# Fitting a nanobody to a mixed nonpolar and charged site on MJ0173

This site on MJ0173, a putative transcriptional regulatory protein from Methanocaldococcus jannaschii, sets leucine, isoleucine and valine side chains among acidic and basic ones on a largely helical surface. A binder has to cover the nonpolar groups without stripping water from nearby charges and leaving them unpaired.

Target sequence: MVEDSFLTDTQIKVLKLRKKGLTQEEIAKMLGTSRANISMIEKRAKENIKKAYNTIKIYNRIMAPLSIEIEEGTDVLEIPDIVFKKADEEGIKVKYNTLELIELIKENASEFIEKRTVKKKFKIYILENGDLDVGGS

Starting nanobody: EVQLLESGGGEVQPGGSLRLSCAASGFTFGEVLMSWYRQAPGKQREWVSVITISGGTHYAESVKGRFTISRDNAKNTLYLQMSSLRAEDTAVYYCAKYRFDDDLNYETYWGQGTLVTVKP

The predicted pose of the binder on its target:
Amino acid sequence: MVEDSFLTDTQIKVLKLRKKGLTQEEIAKMLGTSRANISMIEKRAKENIKKAYNTIKIYNRIMAPLSIEIEEGTDVLEIPDIVFKKADEEGIKVKYNTLELIELIKENASEFIEKRTVKKKFKIYILENGDLDVGGS
Amino acid sequence: EVQLLESGGGEVQPGGSLRLSCAASGFTFGEVLMSWYRQAPGKQREWVSVITISGGTHYAESVKGRFTISRDNAKNTLYLQMSSLRAEDTAVYYCAKYRFDDDLNYETYWGQGTLVTVKP
Repeated sequence: MVEDSFLTDTQIKVLKLRKKGLTQEEIAKMLGTSRANISMIEKRAKENIKKAYNTIKIYNRIMAPLSIEIEEGTDVLEIPDIVFKKADEEGIKVKYNTLELIELIKENASEFIEKRTVKKKFKIYILENGDLDVGGS
Repeated sequence: EVQLLESGGGEVQPGGSLRLSCAASGFTFGEVLMSWYRQAPGKQREWVSVITISGGTHYAESVKGRFTISRDNAKNTLYLQMSSLRAEDTAVYYCAKYRFDDDLNYETYWGQGTLVTVKP
């Protein structure tokens, strides 16, 4: 039984060969096609992967038991306390400690932050398994 | 110069209590995040607890309900009140403070550590 996915069999084959280090030209020769065709197949595979990731993120935000709006002007170093208090109130064990939360915010909410201060409000979603997702309002 | 000087470690029976202290100097004490970490023999250093600038506290699950982090800004001292001690709490305990830059990169400053031994 083949699992249904957004990647075609040809897209999967191309991705595997690229991981092995083959150039698009080499793959084209192996598959009897042009380098331009391999380039297009690889591009579409990467687009499909990106869309699938974004689909899961949207679904997780919809299904999250909790969300917290982080207001403009909030000190980033105080965000973990806000998260822990809310999660404790709802009986959810957050997977991250304070430093891990700060790093997650730095990596995923950078567009909402300037010099340790929130410049544009955003949301933190607390997932049922204690994982977190960060998104725009 | 940042200095963190832990004290209060020692030997204790299971179920006992200890209070660790960390005397701090060389920075503005009330304006930083501070933590306790511990390292058991042969294991990686693990986070135990944190206190934020506003006084919020958070604990590792293994110590929640048994340990209390606090600080006294007038005395520049961080505390860890440990109760209901178990053999698995045996470790060297470290005081830590963090310095964050505007890009949220940070340096961690460590004390020398104080040994807590809970007898089997």

All structures and outcomes here come from computation, and none from an assay. Numbering is sequential along each chain and follows no antibody scheme. Residues belong to the binder unless labelled as the target's, and each step is compared with the parent, the best design up to that point.

## S54A + D101W

Ser54 in CDR2 hydrogen-bonds to target Glu78, while Asp101 in CDR3 grazes target Arg116. Once both swaps are made, the predicted interaction with the target is undermined, and the parent stays.

Ala54 has no hydroxyl to offer, Thr52 also loses its bond to target Glu78, and the salt bridge from Lys64 to target Asp88 disappears. Trp101 adds no firm contact. Lost polar pairing is a plausible cause, though neither swap is tested alone.

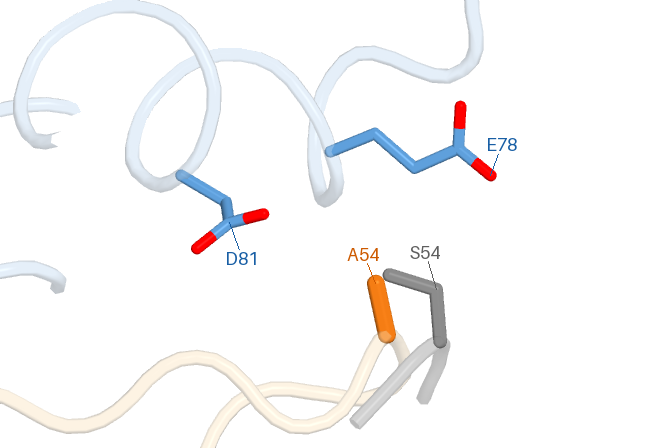
S54A near target Glu78 and Asp81, with the old side chain gray, the new one orange and target residues blue. Throughout, dashed lines are the polar contacts of just the one model drawn; the discussion ignores those that don't recur across predictions.

## E31N

Glu31 in CDR1 has no lasting contact with the target. When you put E31N into the binder, predicted affinity holds. Asn31 finds no partner either, which may explain the tie, and the parent is kept.

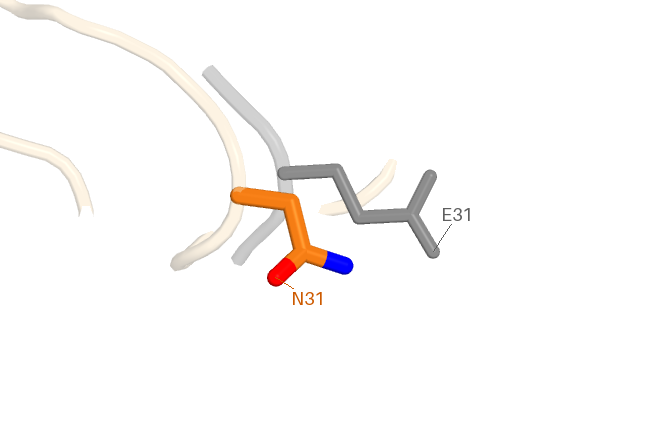
E31N, with no target residue close enough to draw.

## E31N + M34D

Neither Glu31 nor its CDR1 neighbour Met34 steadily touches the target. Where both are swapped, this binder's modelled affinity climbs, and the variant becomes the parent.

Asn31 now hydrogen-bonds to target Arg116, the Asp102 backbone pairs with that arginine's backbone, and Asp103 forms a salt bridge with target Lys115. Since E31N alone ties, M34D makes the difference, at least alongside Asn31. Asp34 has no steady contact itself, so it may act by repositioning the loops.

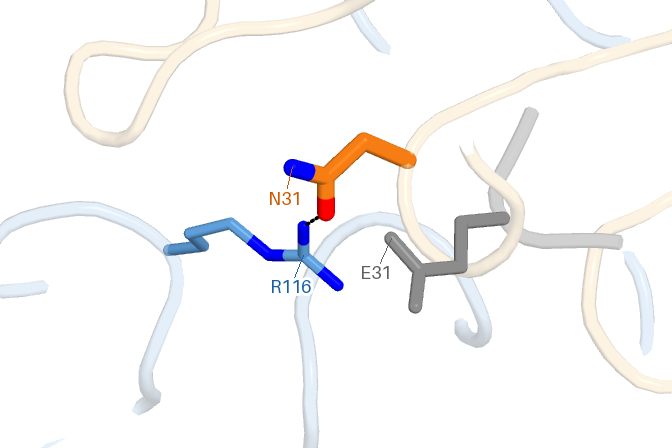
E31N beside target Arg116, with the old binder laid onto the new pose.

## D103Q

Asp103 in CDR3 carries the salt bridge to target Lys115. Once D103Q is made, the computed interaction is preserved as in the parent. Gln103 only brushes target Lys106 and Lys115, so the bridge seems to contribute little, as is common for charge pairs competing with water. Asp103 stays.

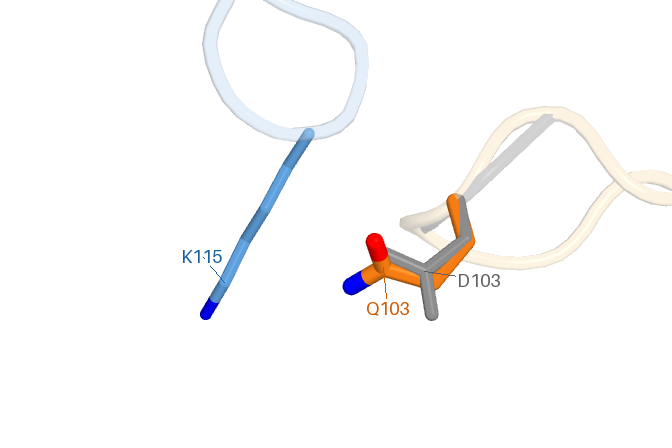
D103Q beside target Lys115.

## R99Y

Arg99 lies in CDR3 without a regular target partner. When you put R99Y into the binder, expected affinity holds. Tyr99 is equally unengaged, which probably accounts for the result despite some contact changes elsewhere. The swap is not carried forward.

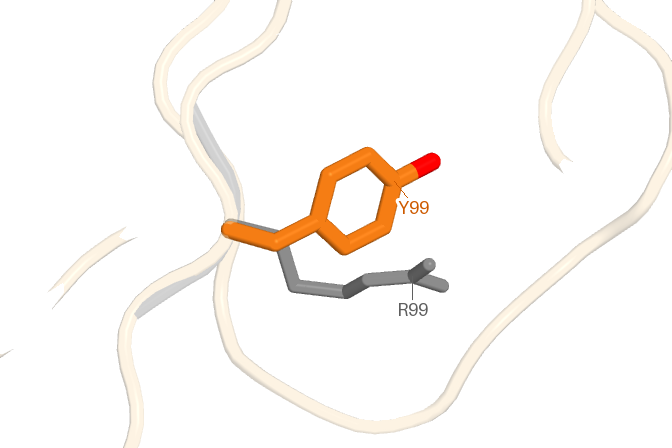
R99Y, with no target residue within drawing distance.

## T52H

Thr52 in CDR2 lightly touches target Thr98. Where T52H is made, predicted affinity is preserved. His52 lies against target Pro80, Asp81 and Thr98 and hydrogen-bonds to the threonine. Losses elsewhere, including the bond from Asn31 to target Arg116, may offset these gains. The parent stands.

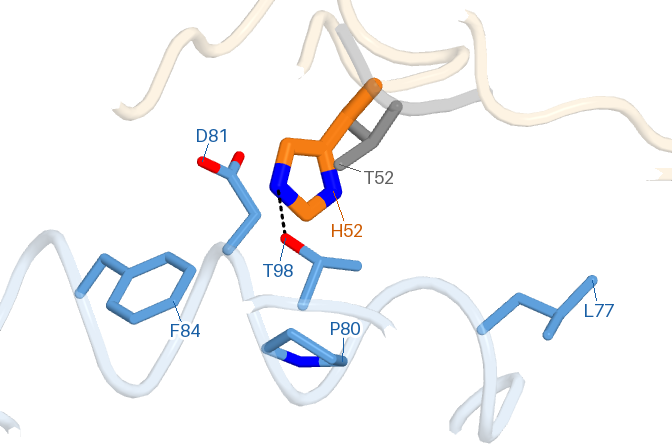
T52H among target Leu77, Pro80, Asp81, Phe84 and Thr98.

## S54N + H58Y

In this parent's CDR2, Ser54 skims target Glu78 and Asp81, and His58 rests on target Phe84. Once both swaps are made, the modelled interaction remains about the same, and neither is kept.

Asn54 hydrogen-bonds to target Glu78, while Tyr58 bonds to target Asp81 and retains the aromatic contact. Both seem to suit this acidic edge, but Val50 packing and the Lys64 salt bridge are lost, perhaps cancelling any benefit.

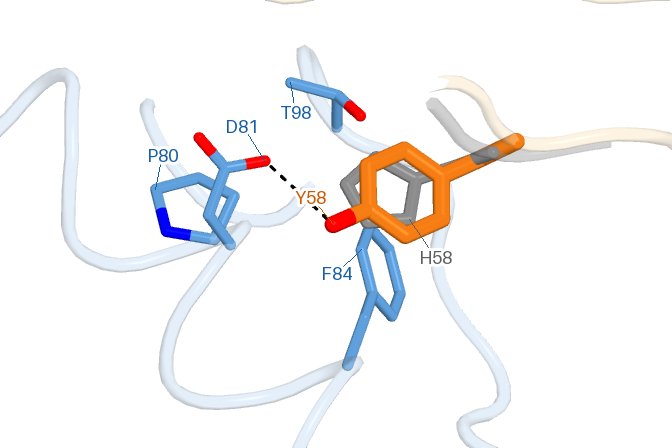
H58Y near target Pro80, Asp81, Phe84 and Thr98.

## L33F

Leu33 in CDR1 sits against target Thr98. When you put L33F into the binder, predicted affinity rises, giving a new parent. Phe33 reaches target Leu77 and Ile102, and His58 settles against target Thr98. The larger ring probably covers the nonpolar patch more fully than leucine does.

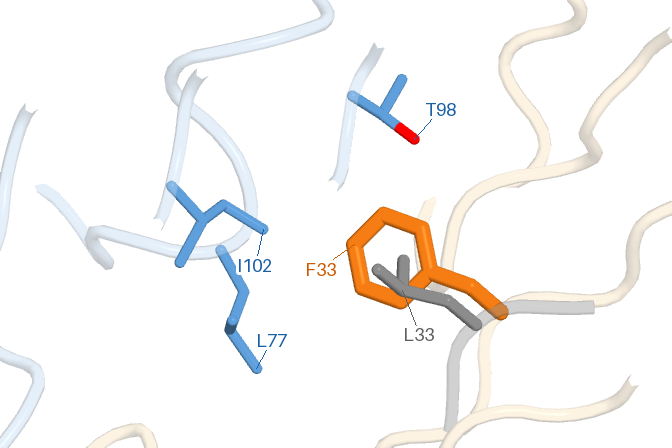
L33F with target Leu77, Thr98 and Ile102.

## G30S

Gly30 in CDR1 makes no persistent target contact. Where G30S is made, computed affinity is preserved. Ser30 also stays out of the interface, suggesting that a small side chain is tolerated but has nothing to do. Glycine is retained.

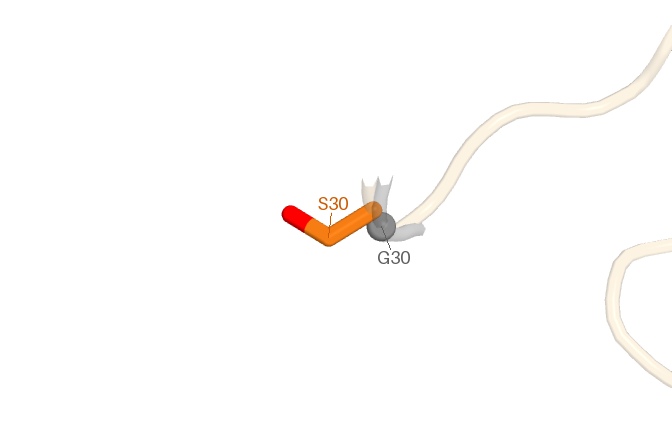
G30S, with no target residue near enough to show.

## N31Q

Asn31 only grazes target Arg116 in the current parent. Once N31Q is made, the predicted interaction is undermined, and the swap is dropped.

Gln31 has no steady partner, Phe33 and Ile53 come off target Leu77, and Thr52 loses a hydrogen bond to target Asp81. Other contacts form, but the longer amide may disturb how CDR1 and CDR2 sit.

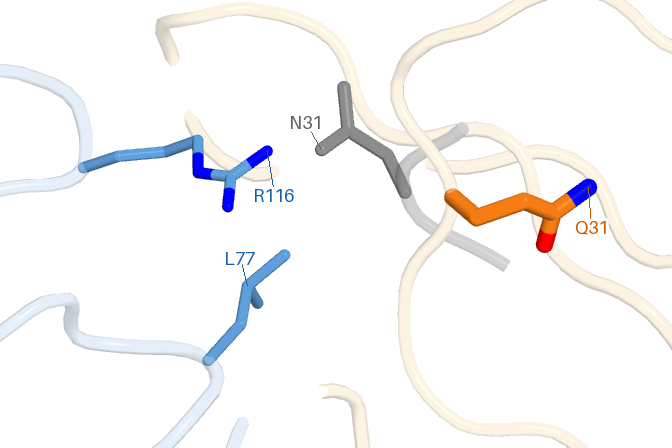
N31Q near target Leu77 and Arg116.

## Y98I

Tyr98 in CDR3 leans on target Leu99. When you put Y98I into the binder, modelled affinity rises, and this variant takes over as parent.

Ile98 touches the same leucine, and Ser54 regains its hydrogen bond to target Glu78. A compact aliphatic side chain may let the surfaces fit better, though the local contacts do not explain the gain.

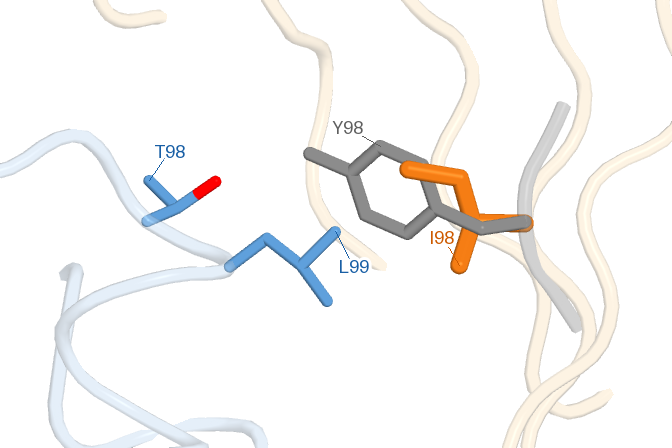
Y98I beside target Thr98 and Leu99.

## G56H

Gly56 in CDR2 is just within reach of target Asp81. Where G56H is made, expected affinity is preserved. His56 presses against that aspartate, and Ser54 switches its hydrogen bond there from target Glu78. With a Leu104 backbone bond also lost, this looks like an even trade, and the parent stays.

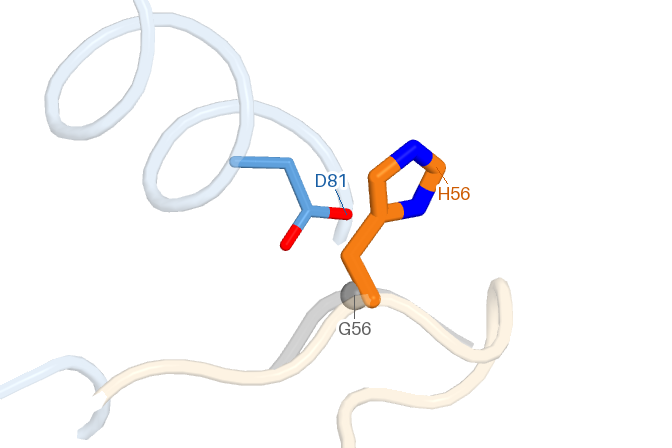
G56H beside target Asp81.

## N31W + H58G

Asn31 hydrogen-bonds to target Arg116, while His58 bonds to target Asp81 and lies against target Phe84 and Thr98. Once both swaps are made, the computed interaction is weakened, and neither goes forward.

Trp31 finds no stable contact, and Gly58 scarcely reaches target Phe84. Thr52 also leaves target Asp81, and Phe33 leaves target Ile102. Each swap removes a polar contact, so either or both could be responsible.

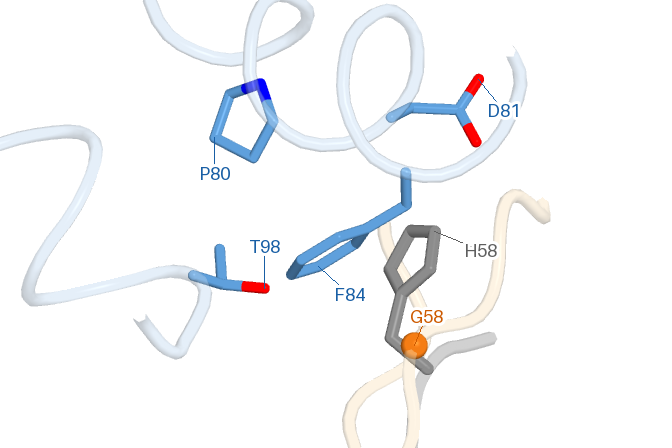
H58G near target Pro80, Asp81, Phe84 and Thr98.

## F100Y

Phe100 in CDR3 covers target Leu77, Leu99 and Ile102. When you put F100Y into the binder, predicted affinity holds. Tyr100 keeps target Leu77 and Ile102 covered, and Asp102 gains a salt bridge to target Arg116 as some CDR2 bonds lapse. The shared ring probably does most of the work. Phe100 remains.

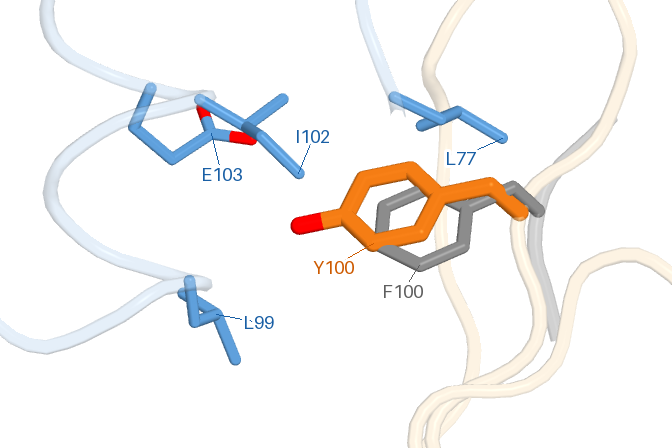
F100Y among target Leu77, Leu99, Ile102 and Glu103.

## Y106N

Tyr106 in CDR3 lies across target Leu99 and Glu103 and hydrogen-bonds to the glutamate. Where Y106N is made, modelled affinity slips, so tyrosine stays.

Asn106 still touches target Leu99 but no longer engages target Glu103, and Ile98 loses its hold on the leucine. Asparagine is probably too short to combine packing with that hydrogen bond.

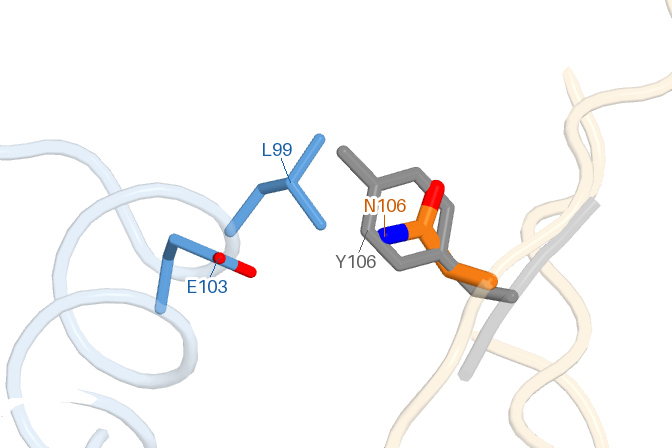
Y106N with target Leu99 and Glu103.

## G30S + I53T

Gly30 has no steady partner, whereas Ile53 in CDR2 rests on target Leu77. Once both swaps are made, the predicted interaction matches that of the parent, which is kept.

Ser30 remains unengaged, Thr53 only brushes target Leu77, and Phe33 loses contact with it. CDR3 may cover this leucine well enough to make those losses tolerable.

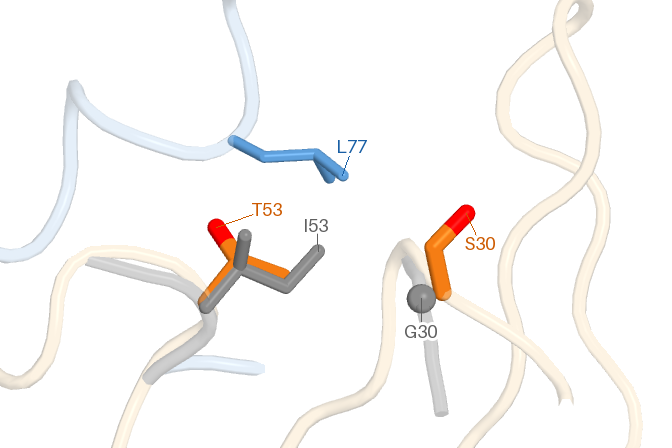
I53T and G30S, shown with target Leu77.

## F100M + L104Q

Phe100 spans target Leu77, Leu99 and Ile102. Leu104, also in CDR3, nestles among target Val76, Leu77, Lys106 and Arg116, with its backbone bonded to the lysine. When you put both swaps into the binder, predicted affinity falls sharply, and the parent stands.

No reliable binding arrangement emerges, so new contacts cannot be described. Exchanging a ring for a flexible chain and a leucine for a polar amide plausibly disrupts the nonpolar core, but the two effects cannot be separated.

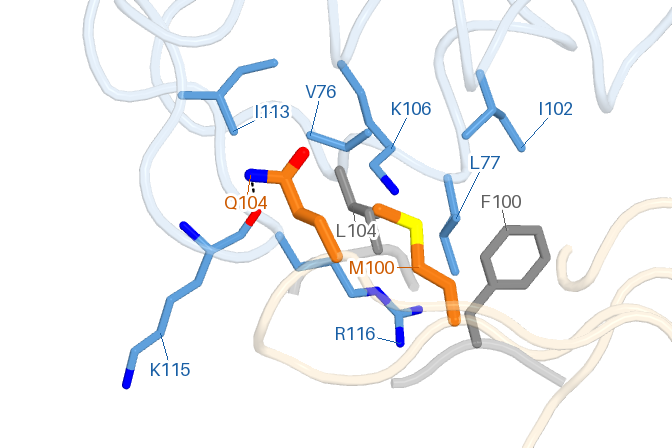
L104Q and F100M with target Val76, Leu77, Ile102, Lys106, Ile113, Lys115 and Arg116.

## E31N + L33F + M34D + Y98I

The best design in the series carries these four swaps. Its predicted binding is far better than the starting design's, although its modelled interface is only moderately confident.

Final sequence: EVQLLESGGGEVQPGGSLRLSCAASGFTFGNVFDSWYRQAPGKQREWVSVITISGGTHYAESVKGRFTISRDNAKNTLYLQMSSLRAEDTAVYYCAKIRFDDDLNYETYWGQGTLVTVKP

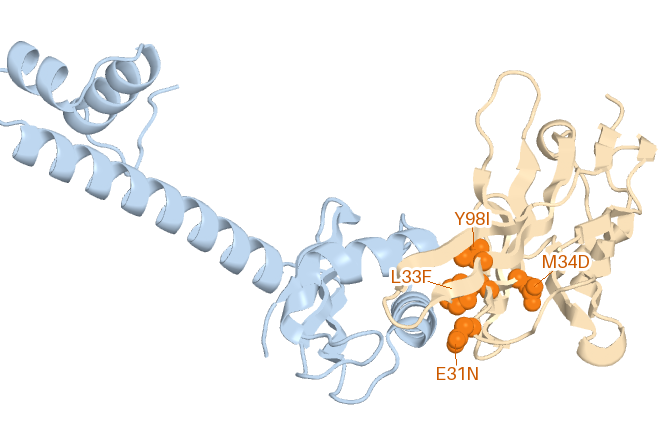
The final complex, with the target pale blue, the binder pale orange and side chains that differ from the start as orange spheres.

## What this target wants from a binder

The predictions favor nonpolar cover over target Val76, Leu77, Leu99 and Ile102. On the binder, that means phenylalanine over leucine at 33, isoleucine over tyrosine at 98, an aromatic ring at 100 and leucine at 104, although Leu104 is never tested alone. Tyr106 links this patch to target Glu103.

Around the core, they favor hydrogen-bonding side chains at 54 and 58, facing target Glu78 and Asp81, with a ring at 58 against target Phe84. Toward target Arg116, they favor Asn31 accompanied by Asp34, which appears to help indirectly.

Avoid lengthening Asn31, shortening Tyr106, or giving up Phe100 and Leu104 together. Removing the polar groups at 54 or 58 is also suspect, on the evidence of paired swaps. Extra contacts from histidine at 52 or 56 bring no predicted gain in affinity.